Biochemist: The target is a bacterial helix-turn-helix protein: MRENLRKARKAVGLTQQAMADKLGISLRYYQQIEAGDRTGDFTLWDTLEDITGIHQRILRDQENNRL

The starting antibody Fv, numbered sequentially along each chain, is: VH: QVQLVESGPGLVQPSQSLSITCTVSGFSLTHPEDHWVRQSPGKGLEWLGVIEHNGVTFYNAAFISRLSITKDNSKSQVFFKMNSLQPNDTAVYYCDRHSYKEQSEHYWGQGTLVTVSA VL: DVLMTQSPLSLPVSLGDQASISCRSSQTLVDDEGNNQLEWYLQKPGQSPKLLIYKSSNRAYGVPDRFSGSGSGTDFTLKISRVEAEDLGVYYCFQAFFGSDTFGGGTKLEIK

The predicted pose of the binder on its target:
């Protein structure tokens, strides 16, 4: 789970579908990126950084601190 | 009009690999995805996987260890390969093209029967 | 995986009757835009499946308005207001929202 990405997306007011549209990818692919099931490529993360204003290292992090 | 045609071997021996080619012709969809579905009397319709316009693949978890989907855009062809076939893999195999950008349009091939001898 | 359960398995009708087919998913299919990501397909004898309905209630191109989809969350219905001979075949619900894509088991619409 990429909780930082989920929070950053919500902070800019985007649904998962709207984010997928901005990235030019399918909703299924975006959902797997946000879930942490797919790595993505550098272009995807560069675009996510541009959209959210959050460093992609933070967005990509899969923290194991959900309690 | 978009048309899809599956071309496969018909008969496969147990433990061998299946290769099917889907040839796509006609007007292209925006951001096309190519899905593979099979149909058997015992299991009905089963989704096997997809290759998306950008080459990203998604596979049914039950098949991921023996399934590969690739494509050649210059030839308008999609390739389906499944390893280690057994008699219960006997089915009609379909390719299906659609786009998440044009959700009302789906194009299916006629299907190709693949029989795995017992 | 999401389990897709259809009922009835067989639906005998007379021509001109209304038909109603149910599909239930093991998980909600509502996305964060409020769309129900549920599709209906018809497979006529000897043919490949064809899309009838997407996002639970939108008719695909060329689908007559006697077909209507409804429902939300986990419970979905396909209705045919006046069954015609060309409507006979097997109806499948389908989801591609969670995990592997999954089809329902099918409902055969047939003449009484």
């Amino acid at each position: 789970m990429r909780e930082n990405l989920r929070k950053a997306r919500k902070a800019v007011g985007l649904t998962q579908q709207a984010m997928a549209d901005k990235l030019g990818i399918s909703l299924r692919y975006y959902q797997q990126i946000e879930a942490g099931d797919r790595t993505g490529d550098f272009t995807l993360w560069d675009t996510l950084e541009d959209i959210t204003g959050i460093h992609q290292r933070i967005l990509r992090d899969q923290e194991n601190n959900r309690l | 009009q978009v048309q899809l045609v599956e071309s496969g071997p018909g008969l496969v021996q147990p433990s061998q690999s299946l290769s099917i080619t889907c040839t796509v012709s006609g007007f292209s969809l925006t951001h096309p995805e190519d899905h593979w579905v099979r149909q058997s009397p015992g299991k009905g319709l089963e989704w096997l996987g997809v290759i998306e316009h950008n080459g990203v693949t998604f596979y049914n978890a039950a098949f991921i260890s023996r399934l590969s989907i690739t494509k050649d855009n210059s030839k308008s062809q999609v390739f389906f390969k499944m390893n280690s076939l057994q008699p219960n893999d006997t089915a009609v195999y379909y390719c299906d093209r659609h786009s998440y950008k044009e959700q009302s349009e789906h194009y299916w091939g006629q299907g190709t029967l693949v029989t795995v001898s017992a | 995986d999401v389990l897709m359960t259809q009922s009835p398995l067989s639906l005998p009708v007379s021509l001109g009757d209304q038909a109603s087919i149910s599909c239930r998913s093991s998980q909600t299919l509502v996305d964060d835009e409020g769309n129900n990501q549920l599709e209906w397909y018809l497979q006529k004898p000897g043919q490949s499946p064809k899309l009838l309905i997407y996002k639970s209630s939108n008719r695909a191109y060329g689908v007559p308005d006697r077909f209507s989809g409804s429902g939300s969350g986990t419970d979905f219905t396909l209705k045919i207001s006046r069954v015609e001979a060309e409507d006979l075949g097997v109806y499948y619900c389908f989801q591609a929202f969670f995990g592997s894509d999954t089809f329902g088991g099918g409902t055969k619409l047939e003449i009484k």

Structural biologist: All structures and binding effects here are computed predictions, not laboratory measurements.

Biochemist: Is light-chain E33→I expected to enhance or reduce affinity?

Structural biologist: It is expected to reduce it sharply. In CDR-L1, E33 hydrogen-bonds to the target's T15 and rests against T15 and Q17. Isoleucine cannot make that bond, which may explain the loss, though the variant has no reliable pose. The starting design remains our template, the best so far.

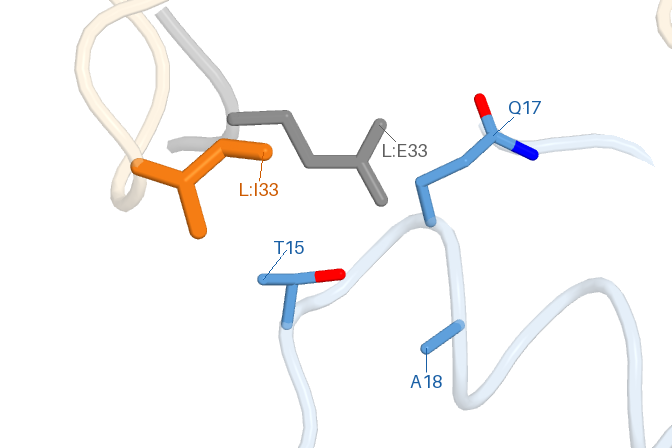
Light-chain E33→I near target T15, Q17 and A18, with the old side chain gray, the new one orange and target residues blue. Here and below, any dashes link polar atoms that lie close in one sampled model; the text counts only contacts that most of the models share.

Biochemist: Does heavy-chain F58→W bind more tightly than the template?

Structural biologist: No, predicted binding is weaker. F58, in CDR-H2, nestles among the target's R28, Y29, Q32 and R38. Tryptophan may be too bulky there, but its placement is uncertain.

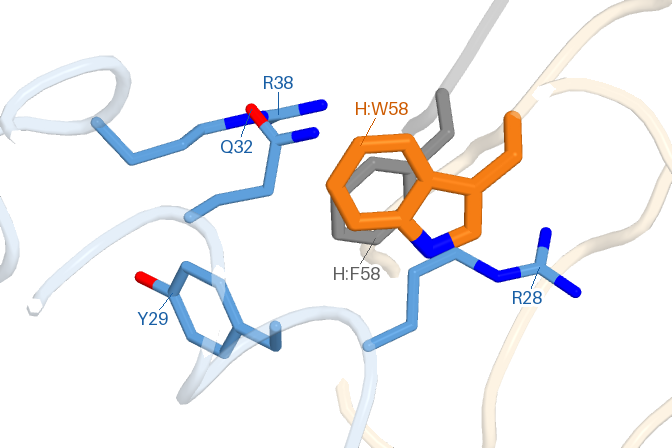
Heavy-chain F58→W beside target R28, Y29, Q32 and R38.

Biochemist: Rank heavy-chain H35→F/F58→W with light-chain E33→N against the template.

Structural biologist: The template is predicted to bind more strongly. H35, in CDR-H1, only grazes the target's R28, while the other substitutions alter the F58 packing and remove the charge beside target T15. No dependable pose emerges. F58→W is already unfavorable alone, so we learn little about its companions.

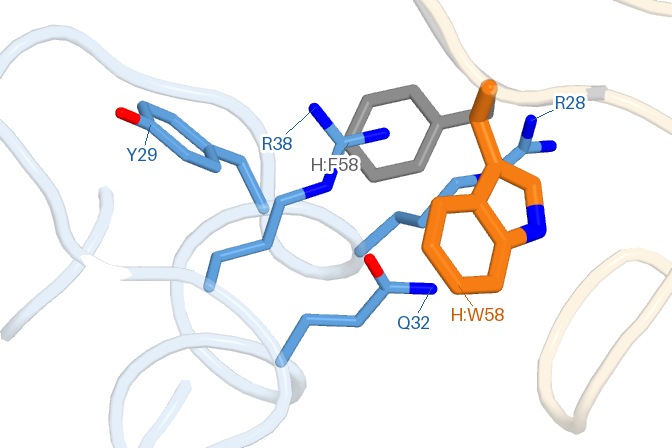
Heavy-chain F58→W, overlaid on the earlier pose, with target R28, Y29, Q32 and R38.

Biochemist: What happens with heavy-chain E52→L/F58→Y and light-chain A96→G?

Structural biologist: Predicted binding deteriorates greatly. Leucine cannot reproduce the hydrogen bond from E52, in CDR-H2, to the target's S26. Tyrosine adds a hydroxyl to the ring at 58, and A96, in CDR-L3, only brushes target R28. The complex cannot be modelled with confidence, and I cannot single out a cause.

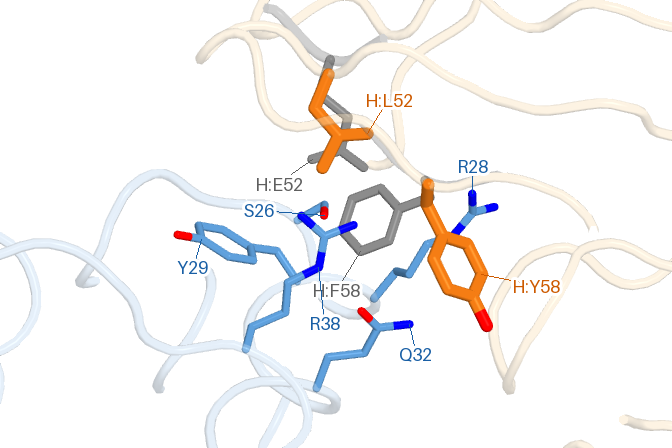
Heavy-chain E52→L/F58→Y, overlaid on the earlier pose, with target S26, R28, Y29, Q32 and R38.

Biochemist: Is light-chain E33→D expected to keep, gain or lose binding?

Structural biologist: It is predicted to gain. The shorter acid trades its hydrogen bond to the target's T15 for bonds to the backbone of Q16 and Q17, and packs against T15 and Q16. Aspartate often suits exposed backbone amides at the start of a helix, which may be the advantage here.

Its light-chain neighbors adjust too. D31 gains a hydrogen bond to target Q31, and D32 gives up its T15 contact and Q16 backbone bond but gains a salt bridge to R6. This becomes the template.

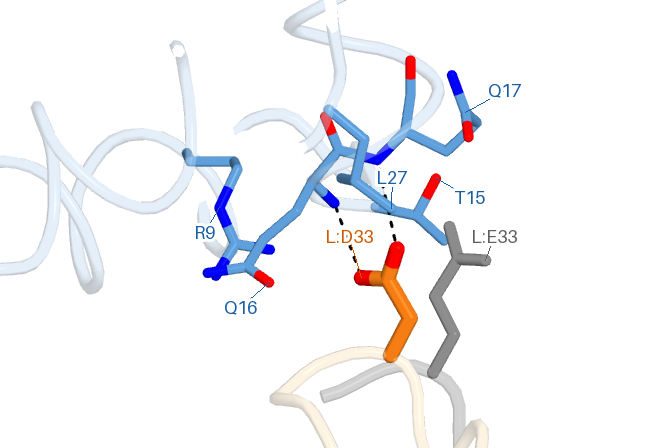
Light-chain E33→D, with the old binder overlaid on the new pose, near target R9, T15, Q16, Q17 and L27.

Biochemist: Should light-chain D31→P raise or lower affinity?

Structural biologist: The prediction is lower. The hydrogen bond to target Q31 disappears, and proline only skims Q16 and Q31. Light-chain D32 also loses packing against target R6 and Q16, and D33 loses its Q17 backbone bond. Proline's rigidity plausibly disturbs the whole loop.

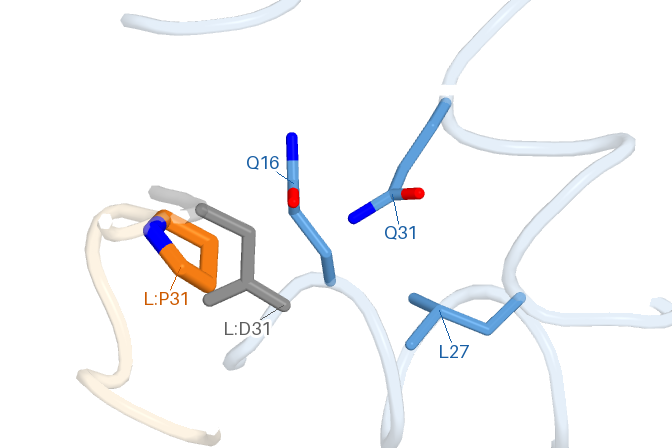
Light-chain D31→P near target Q16, L27 and Q31.

Biochemist: Does heavy-chain E52→Q/Y100→R with light-chain D32→Q bind more tightly?

Structural biologist: No, binding is predicted to be far weaker. In the template, D32 forms salt bridges with the target's R6, R9 and K10, E52 bonds to S26, and Y100, in CDR-H3, lies against I25 and S26. Removing two acids and adding an arginine probably suits this basic surface poorly, but there is no trustworthy pose and the three effects cannot be separated.

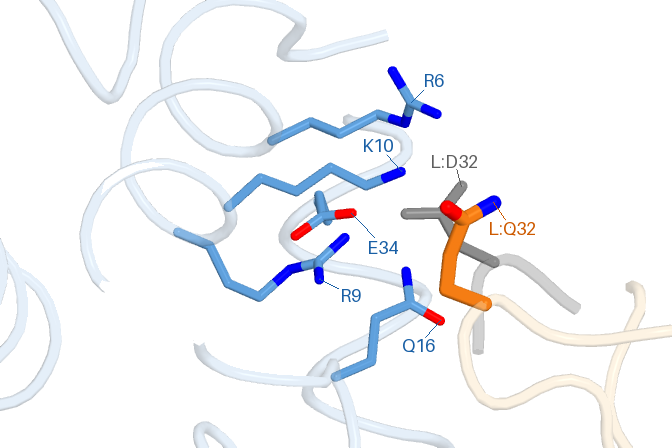
Light-chain D32→Q, overlaid on the earlier pose, with target R6, R9, K10, Q16 and E34.

Biochemist: Which binds more strongly, light-chain D33→Q or the template?

Structural biologist: The template, by a wide predicted margin. D33 bonds to the backbone of target Q16 and Q17, whereas the longer, neutral glutamine yields no convincing pose. Since aspartate outperforms glutamate, and isoleucine and glutamine both fare badly, I infer that both charge and short reach matter.

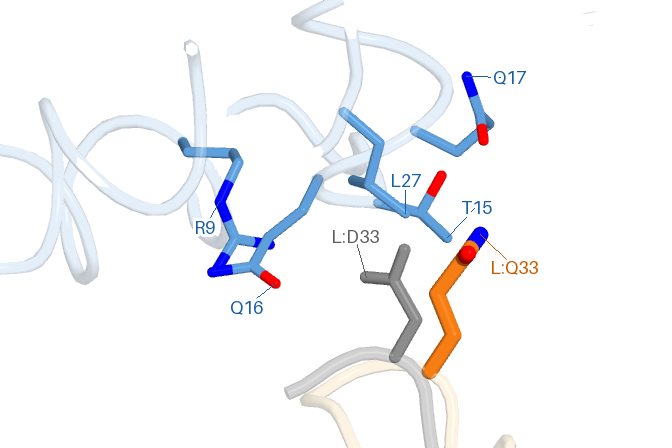
Light-chain D33→Q, overlaid on the earlier pose, with target R9, T15, Q16, Q17 and L27.

Biochemist: What happens with heavy-chain F58→M and light-chain F97→L/D101→E?

Structural biologist: Binding probably stays level in the model. Methionine keeps the packing on target R28, Y29 and Q32 but misses R38. In CDR-L3, leucine loses F97's contact with target Q31, while E101 preserves the salt bridge to R28. Heavy-chain E33 gains its own bridge to R28, and heavy-chain Y100 loses its bond to the I25 backbone. Gains and losses may cancel, and the template stays.

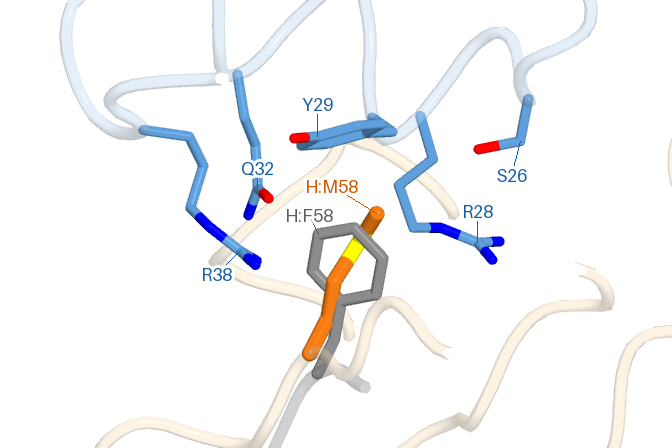
Heavy-chain F58→M near target S26, R28, Y29, Q32 and R38.

Biochemist: Would light-chain D32→Y keep, gain or lose binding?

Structural biologist: It is expected to lose binding. Tyrosine still packs against the target's Q16, but the salt bridges to R6, R9 and K10 go, as does light-chain D31's bond to Q31. A new contact between heavy-chain H31 and target G24 does not compensate. The three basic residues apparently favor an acid here, even with target E34 nearby.

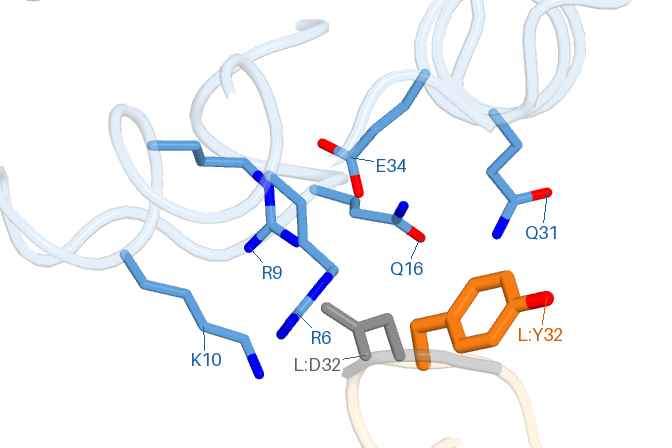
Light-chain D32→Y near target R6, R9, K10, Q16, Q31 and E34.

Biochemist: Is heavy-chain Y100→H expected to enhance or reduce affinity?

Structural biologist: It is expected to do neither. Tyrosine packs against the target's I25 and S26 and bonds to the I25 backbone, while histidine makes no lasting contact. That suggests the tyrosine contributes little overall. We keep the template.

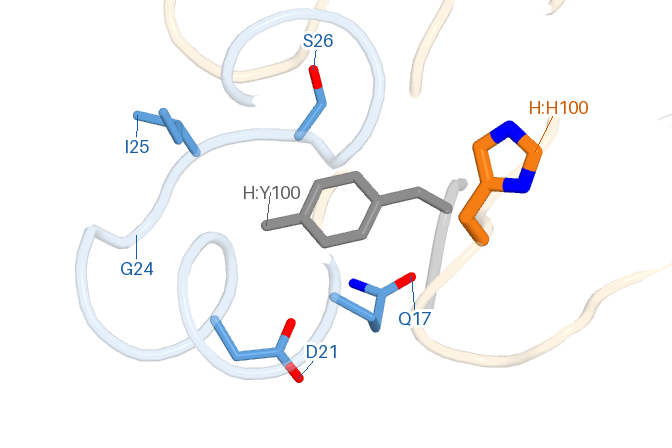
Heavy-chain Y100→H near target Q17, D21, G24, I25 and S26.

Biochemist: Does heavy-chain Y100→D bind more tightly than the template?

Structural biologist: Yes, far more tightly, according to the prediction. Aspartate gives up the I25 contacts, hydrogen-bonds to the target's Q17 and L27 backbone, and packs against S26 and L27. Heavy-chain K101 takes over bonding to the I25 backbone, and heavy-chain H31 meets target G24. A small acceptor seems to reach partners that neither ring engages, outweighing the like charge of target D21 nearby. This is the new template.

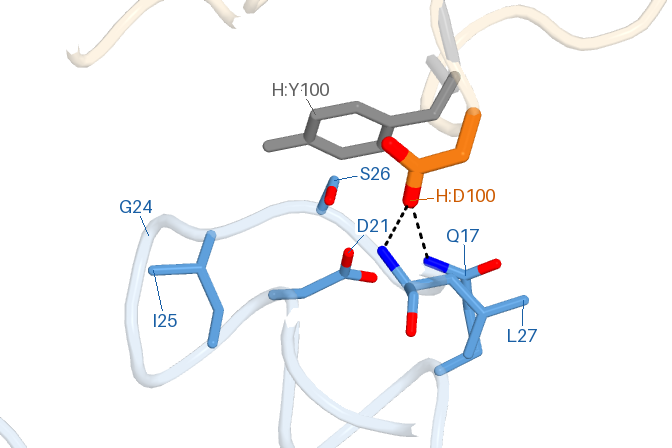
Heavy-chain Y100→D near target Q17, D21, G24, I25, S26 and L27.

Biochemist: Rank light-chain F98→G/G99→S/D101→L against the template.

Structural biologist: The variant appears stronger in the prediction. In CDR-L3, F98 and G99 have no persistent target contacts, and their replacements only brush the target, G98 at R28 and Q32, and S99 at Q32. Leucine gives up D101's salt bridge to R28, but heavy-chain E33 forms one instead. Light-chain F97 loses its contact with target Q31. These contacts do not clearly explain the gain, and no single substitution can claim it. All three enter the template.

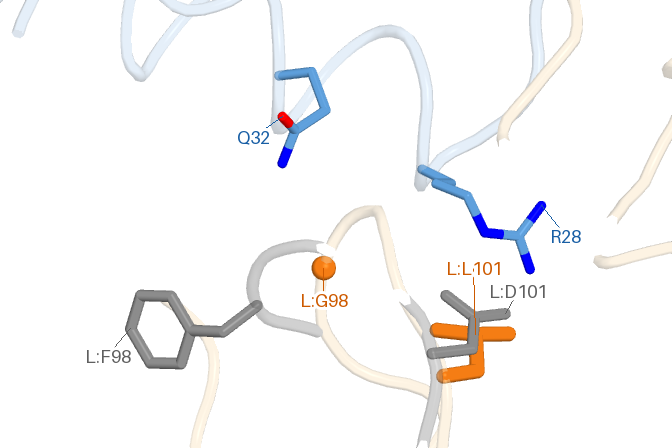
Light-chain F98→G/D101→L near target R28 and Q32.

Biochemist: What happens when the binder carries heavy-chain F58→P?

Structural biologist: Predicted binding deteriorates. Proline leaves the target's R28 and Y29 and scarcely reaches Q32 and R38. Heavy-chain T57 loses its backbone hydrogen bond to R38, and heavy-chain H31 and K101 lose packing on target G24 and D21. Proline probably both underfills the site and distorts the backbone.

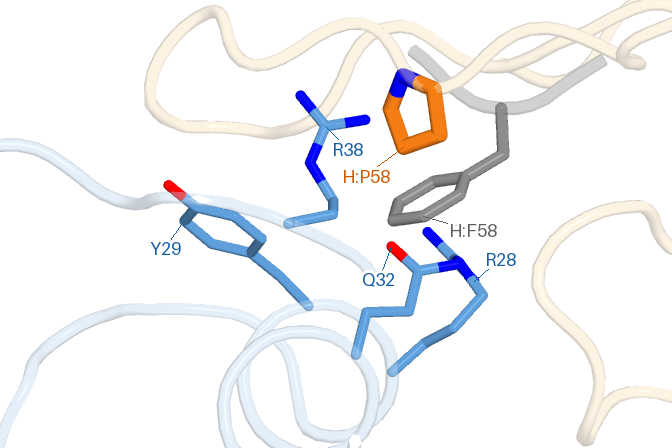
Heavy-chain F58→P near target R28, Y29, Q32 and R38.

Biochemist: Should heavy-chain N54→L keep, gain or lose binding?

Structural biologist: It is predicted to keep it. This CDR-H2 position is peripheral: asparagine grazes the target's I25 and Y29, and leucine grazes G24 and I25. Heavy-chain K101 loses its bond to the I25 backbone, while D100 no longer sits close to target D21, perhaps an even trade. The template is unchanged.

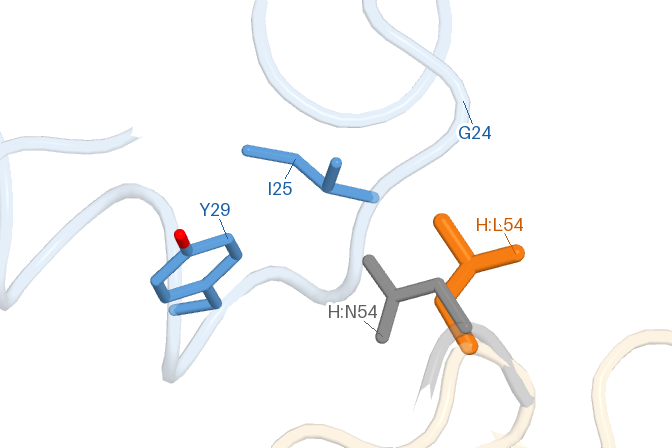
Heavy-chain N54→L near target G24, I25 and Y29.

Biochemist: Which design is best overall?

Structural biologist: The one carrying heavy-chain Y100→D and light-chain E33→D/F98→G/G99→S/D101→L. It is predicted to bind far better than the start, with a confidently modelled interface: VH: QVQLVESGPGLVQPSQSLSITCTVSGFSLTHPEDHWVRQSPGKGLEWLGVIEHNGVTFYNAAFISRLSITKDNSKSQVFFKMNSLQPNDTAVYYCDRHSDKEQSEHYWGQGTLVTVSA VL: DVLMTQSPLSLPVSLGDQASISCRSSQTLVDDDGNNQLEWYLQKPGQSPKLLIYKSSNRAYGVPDRFSGSGSGTDFTLKISRVEAEDLGVYYCFQAFGSSLTFGGGTKLEIK

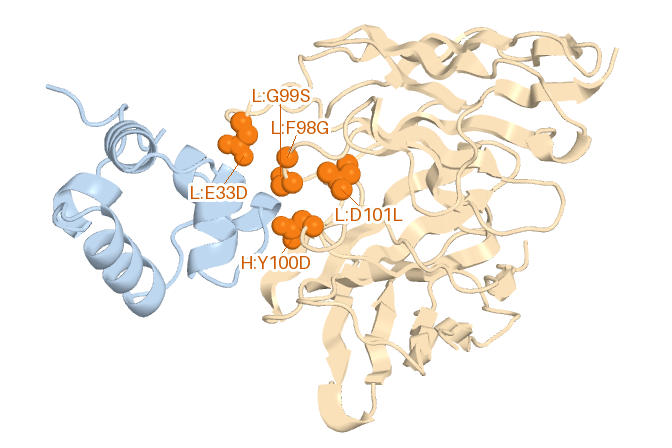
The final complex, with the target pale blue, the binder pale orange and side chains that differ from the start as orange spheres.

Biochemist: What does this target want from a binder?

Structural biologist: The predictions favor well-placed acids, especially short ones. On the light chain, D31 bonds to target Q31, D32 pairs with R6, R9 and K10, and D33 holds the Q16 and Q17 backbone. On the heavy chain, D100 bonds to target Q17 and the L27 backbone, while K101 pairs with D21. Target R28 is met by heavy-chain E33 and E52, so an acid at light-chain 101 seems dispensable.

Heavy-chain 58 favors a moderately large hydrophobic side chain against target R28, Y29, Q32 and R38. Phenylalanine fits, and methionine is tolerated in the one combination tried. Heavy-chain 54 accepts either asparagine or leucine.

The predictions argue against neutralizing the CDR-L1 acids, lengthening light-chain D33, putting tryptophan at heavy-chain 58, or placing proline there or at light-chain 31.